# Side-chain substitutions in a minibinder against a TrmB domain protein

The target is a transcription regulator TrmB N-terminal domain-containing protein from Sulfolobaceae: MEREFLERFTLSELILVLLSKQCMTLEELEEKTGTKKNVLLVYLTRLSKRGLITRKWRKIAGIKVREYCLKYRDELA

The starting design is an 81-residue minibinder: NPLLLAFQIAIVIPRIMRIARQLVRERGLSPEAIRKVEGFIARRDHASVVGFSDEDLRDLVEEFADEAEDEVAEEEKERNQ

Computed backbone of the complex, before any changes:
Amino acid sequence: MEREFLERFTLSELILVLLSKQCMTLEELEEKTGTKKNVLLVYLTRLSKRGLITRKWRKIAGIKVREYCLKYRDELA
Amino acid sequence: NPLLLAFQIAIVIPRIMRIARQLVRERGLSPEAIRKVEGFIARRDHASVVGFSDEDLRDLVEEFADEAEDEVAEEEKERNQ
Repeated sequence: MEREFLERFTLSELILVLLSKQCMTLEELEEKTGTKKNVLLVYLTRLSKRGLITRKWRKIAGIKVREYCLKYRDELA
Repeated sequence: NPLLLAFQIAIVIPRIMRIARQLVRERGLSPEAIRKVEGFIARRDHASVVGFSDEDLRDLVEEFADEAEDEVAEEEKERNQ
């Protein structure tokens, strides 16, 4: 049911649902949505322009990785 | 057809570069940020964008610019530590 429910959403809505659960990297969003990274980046840019998500840098083993988060999550820091 | 795909990629790359140059000028990106944007464009899977509109390509390049500026800012922060 949850998977079928998610399949009825637009890509933007699916991204927001996934990010409501946790912040995610581009690689994680690609895995969860099955959508190519460049397509996701277009949608993520649009969501950021609408003020719905924010971007953060996280260091993992000395490598900087971009994470995407819902706006309310960033404000709760 | 690999020849058709190569042709489509050859057409989309100049479109991306034109949009990137416009965005670089509009936002006034630093030389460091410009180099990063150019690197992002060169390393990306161009096949995945051959069907994109100019609006889609602009949104994509805007993300590249945002990422580039964030990386430059973080590198400057690390140098000042």

The site on the target comprises helical residues Asn38, Val39, Leu41, Val42, Thr45, Arg46 and Lys49, strand residues Arg55, Trp57, Lys64, Arg66 and Tyr68, and loop residue Lys36. All structures and changes in binding described here come from computation, not from measurement. The starting design, which serves as the initial lead, cannot be placed reliably on the target.

## A65V

A65V, in binder helix 3, leaves the score essentially unchanged. With either alanine or valine here, the binder has no dependable placement, so there are no contacts to compare. The starting design remains the current lead.

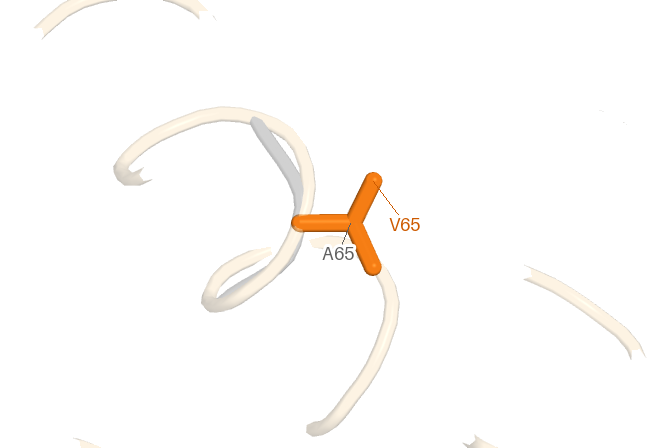
A65V is shown with the old side chain in gray and the new in orange; target residues, blue in close-ups, are too distant to appear. Here and below, any dashes link polar atoms that lie close in one sampled model; the text follows the consensus of the predictions, so the two can differ.

## E63Y

The predicted effect of E63Y, also in helix 3, is strongly positive. The binder now adopts a defined position, with Tyr63 resting against target Leu41 and Tyr68 and hydrogen bonding to the latter. Tyrosine probably suits this patch because its ring covers nonpolar surface that glutamate cannot, while its hydroxyl finds a polar partner. This variant becomes the current lead.

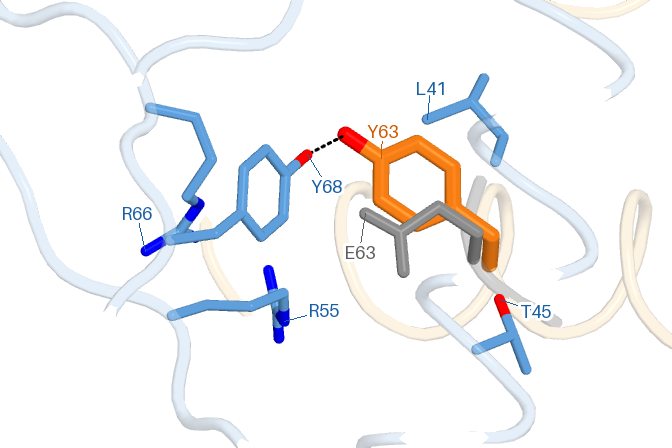
E63Y is shown with target Leu41, Thr45, Arg55, Arg66 and Tyr68.

## F64Y and D66N

Combining F64Y and D66N in helix 3 gives a variant far inferior to the current lead by the score. Binder Phe64 has no consistent target contact, and Tyr64 only grazes target Asn38. Position 66 brushes target Arg55 as either residue, while binder Asp59 loses its contact with target Val42. This variant alone cannot apportion the loss, and the pair is discarded.

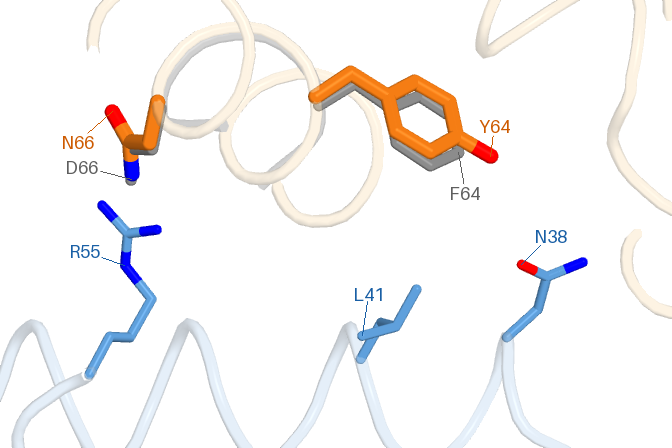
F64Y and D66N are shown with target Asn38, Leu41 and Arg55.

## D66N

On its own, D66N has a strongly negative predicted effect. Binder Asp66 makes only marginal contact with target Arg55, yet with asparagine the binder's position becomes uncertain. So light a contact does not explain the loss, although removing a negative charge near a basic surface may weaken longer-range attraction. Asp66 stays.

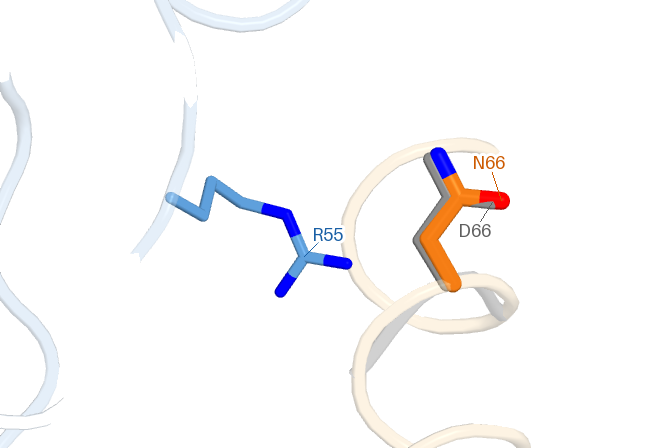
D66N, overlaid on the earlier design's pose, is shown with target Arg55.

## F64Y

F64Y alone is inferior by the score, though less severely than D66N. The added hydroxyl brings a previously uninvolved side chain just within reach of target Asn38, which hardly accounts for the decline. Each half of the earlier pair is therefore unfavorable separately, and Phe64 is retained.

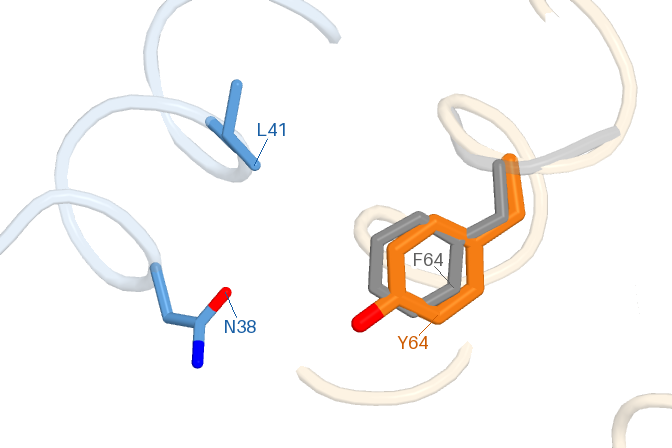
F64Y is shown with target Asn38 and Leu41.

## L60V

For L60V in helix 3, the predicted effect is large and negative. Binder Leu60 lies against target Leu41, whereas the valine variant finds no reliable binding position. Valine is shorter and less favorable in helices, so it may leave a gap in the nonpolar contact or unsettle the helix. The current lead keeps Leu60.

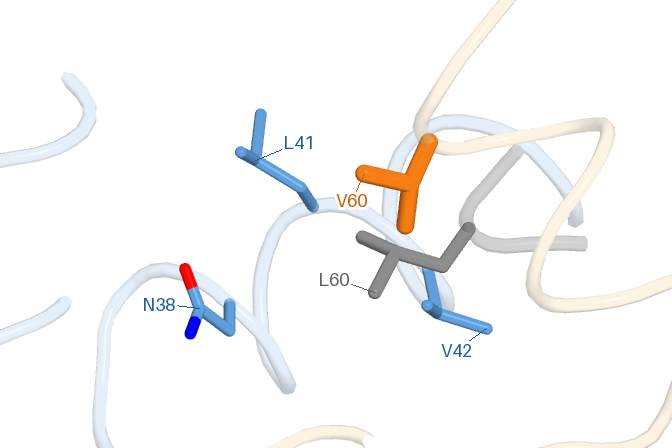
L60V is shown with target Asn38, Leu41 and Val42.

## E62L and A65V

The variant carrying E62L and A65V in helix 3 is superior by the score. Binder Glu62 contacts target Lys49 and forms a salt bridge with it; Leu62 instead sits against target Thr45, whose methyl group may suit a nonpolar neighbor. Position 65 has no lasting contact before or after. Farther along the helix, binder Glu71 gains contact with target Trp57, and binder Glu74 with target Trp57 and Lys64, while binder Asp59 leaves target Val42.

The contacts point toward Leu62, but A65V has been tested alone only in a design with no defined placement, so neither substitution can take sole credit. Both enter the current lead.

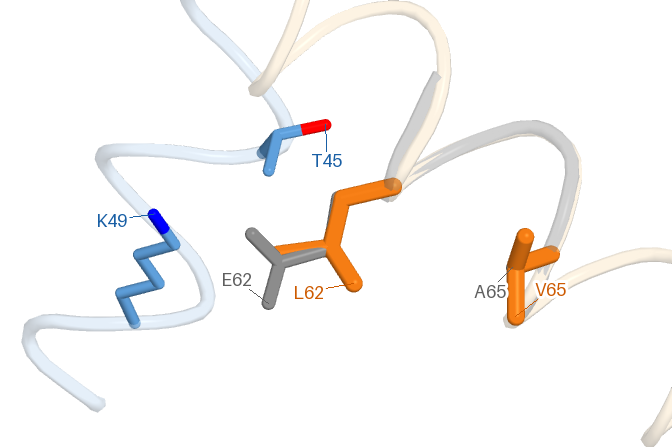
E62L and A65V are shown with target Thr45 and Lys49.

## S48N

S48N, in the binder loop preceding helix 3, has a negative predicted effect. Ser48 hydrogen bonds to target Asn38, which Asn48 scarcely reaches, and the backbone hydrogen bond between binder Asp45 and that residue also disappears. Asparagine is polar too, but seems too large to preserve this arrangement. Ser48 is kept.

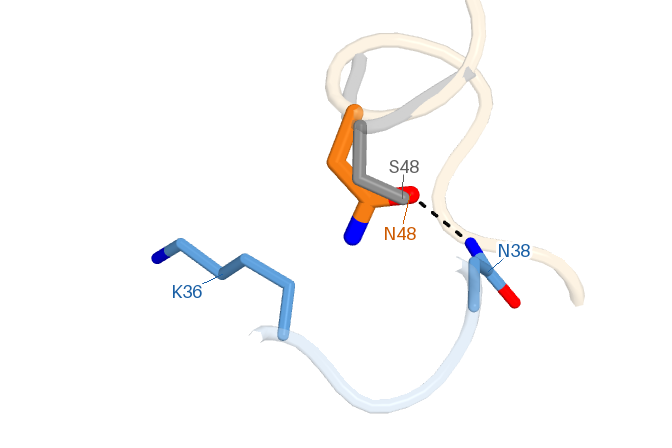
S48N is shown with target Lys36 and Asn38.

## F52L

By the score, the loop substitution F52L is far inferior to the current lead. Binder Phe52 spans target Asn38, Val39 and Val42, whereas leucine merely skims Val42. Binder Asp56 picks up a contact with target Val42, and binder Asp59 loses one with target Arg46. The smaller side chain apparently cannot cover the same patch as the ring, and it is not adopted.

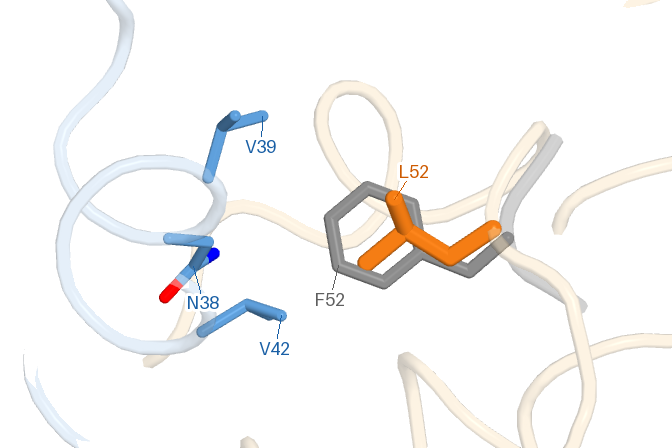
F52L is shown with target Asn38, Val39 and Val42.

## F52I

With F52I, the predicted effect is sharply negative. In place of the ring's contacts with target Asn38, Val39 and Val42, there is no trustworthy arrangement of the complex at all. Together with F52L, this suggests that hydrophobicity is insufficient without the breadth of an aromatic ring. Phe52 remains.

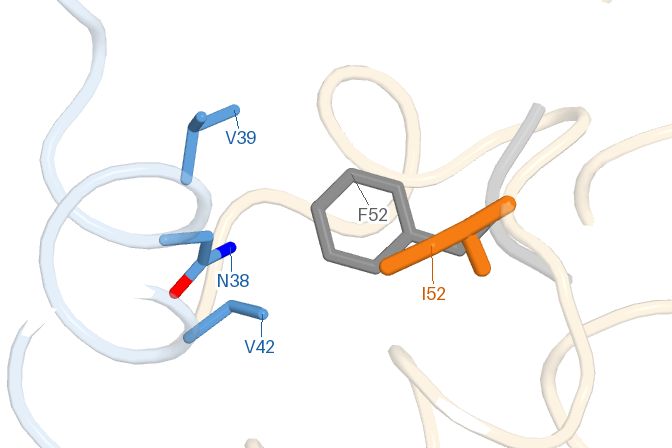
F52I is shown with target Asn38, Val39 and Val42.

## D70Q

D70Q in helix 3 is inferior by a wide margin. Binder Asp70 forms salt bridges with target Arg55 and Arg66, while neutral Gln70 offers only a hydrogen bond to Arg66. Binder Tyr63 and Phe64 gain contacts with target Arg55 and Leu41, respectively, and binder Asp66 gains a salt bridge to Arg55. However, binder Glu71 parts from target Trp57, and binder Glu74 and Glu78 lose their respective packing and salt bridge with target Lys64. The charge of Asp70 probably holds this end of the helix against the target's strands, and the residue is retained.

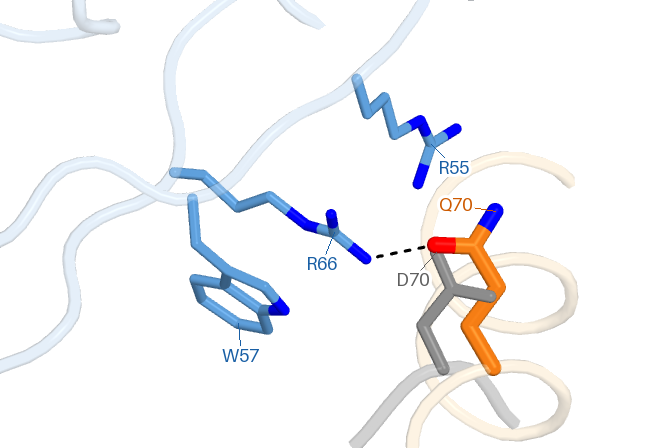
D70Q is shown with target Arg55, Trp57 and Arg66.

## R44S

The loop substitution R44S has a positive predicted effect. Binder Arg44 simply leans on target Asn38, whereas Ser44 hydrogen bonds to it. A compact hydroxyl plausibly fits this amide better, and shedding a positive charge may also help against a basic site. Ser44 joins the current lead.

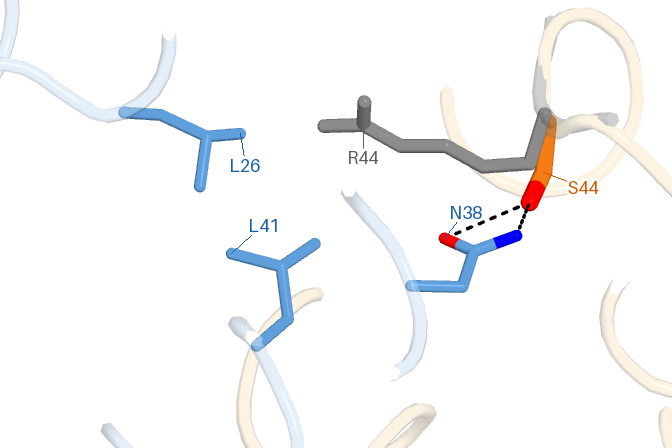
R44S is shown with target Leu26, Asn38 and Leu41.

## A42K and A73E

Together, A42K in helix 2 and A73E in helix 3 are about neutral by the score. Neither position engages the target consistently, whether as alanine or as a charged residue, which may be why the pair is tolerated. Neither substitution is carried forward.

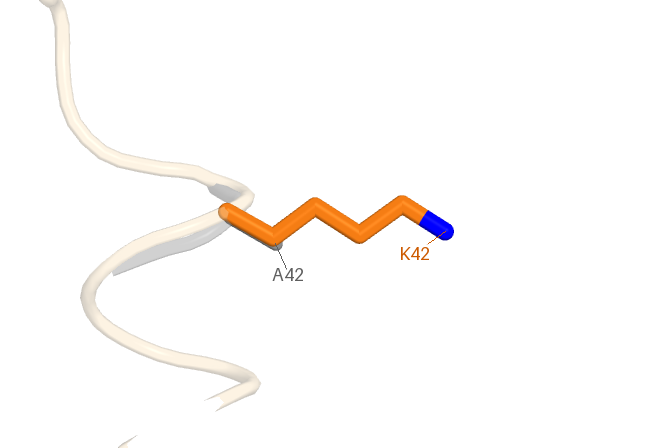
A42K is shown, with no target residue near enough to draw.

## D66P

The predicted effect of D66P is strongly negative. The faint contact of binder Asp66 with target Arg55 gives way to an unresolved binding position. Like asparagine, proline removes the negative charge, a possible shared cause. It also lacks a backbone amide hydrogen and may distort helix 3. The current lead is unchanged.

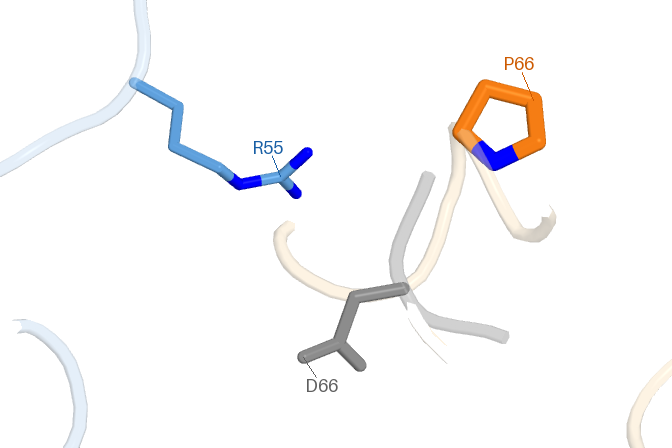
D66P, overlaid on the earlier design's pose, is shown with target Arg55.

## S48I

S48I yields a variant that is much inferior by the score. Binder Ile48 contacts target Lys36 but cannot replace serine's hydrogen bond to target Asn38, and binder Ser44 loses its own bond to Asn38. As with S48N, a larger side chain appears to disturb neighboring loop contacts. Ser48 stays.

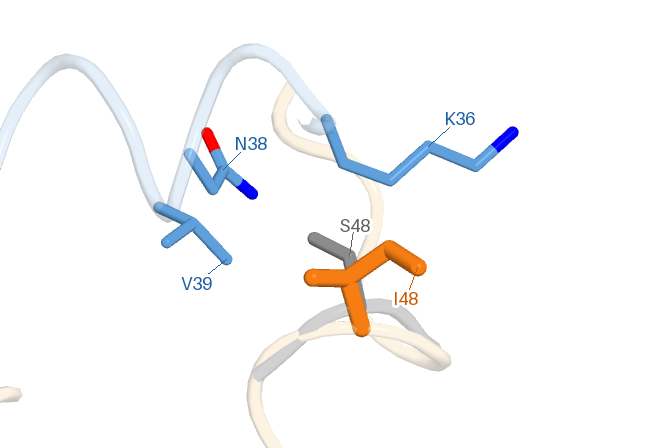
S48I is shown with target Lys36, Asn38 and Val39.

## D45Y and D56L

Pairing D45Y in the loop with D56L in helix 3 has a large negative predicted effect. In the current lead, Asp45 makes a backbone hydrogen bond with target Asn38, and Asp56 forms a salt bridge with target Arg46; the variant cannot be positioned with confidence. Loss of the salt bridge, crowding by tyrosine or both could be responsible. The pair is discarded.

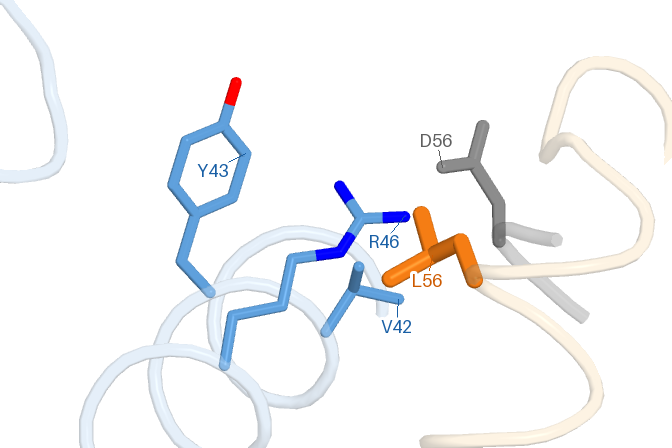
D56L, overlaid on the earlier design's pose, is shown with target Val42, Tyr43 and Arg46.

## The final design and what the target favors

The best design carries R44S, E62L, E63Y and A65V and is far superior to the start by the score, with a confidently predicted interface: NPLLLAFQIAIVIPRIMRIARQLVRERGLSPEAIRKVEGFIARSDHASVVGFSDEDLRDLVLYFVDEAEDEVAEEEKERNQ

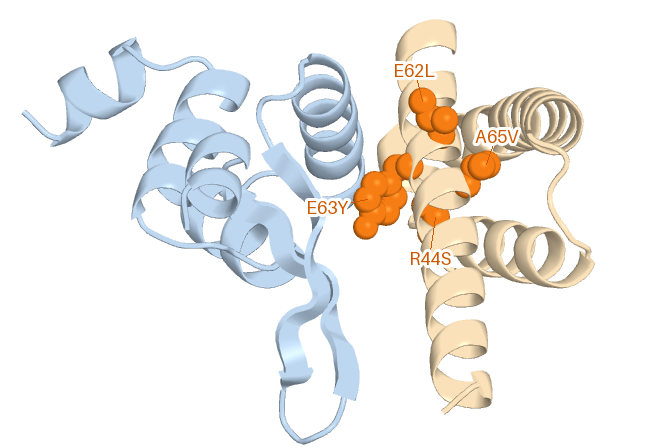
The final complex is shown with the target in pale blue, the binder in pale orange and the substituted side chains as orange spheres.

Around target Asn38, the predictions favor small hydrogen-bonding side chains, namely serines at binder positions 44 and 48, supported by a backbone bond at position 45. The adjoining nonpolar surface favors broad or long hydrophobic groups: binder Phe52 over target Val39 and Val42, binder Leu60 against target Leu41, and binder Tyr63 against target Leu41 and Tyr68. Binder Leu62, on target Thr45, is favored together with binder Val65.

The target's basic residues call for an acidic helix face. In the model, binder Asp56 and Asp59 pair with target Arg46, Asp59 also with target Lys49, binder Glu67 and Asp70 with target Arg55 and Arg66, and binder Glu74 and Glu78 with target Lys64. On the binder, the predictions disfavor enlarging Ser48, making Phe52 aliphatic, shortening Leu60, adding a hydroxyl to Phe64, and removing the charge of Asp66 or Asp70.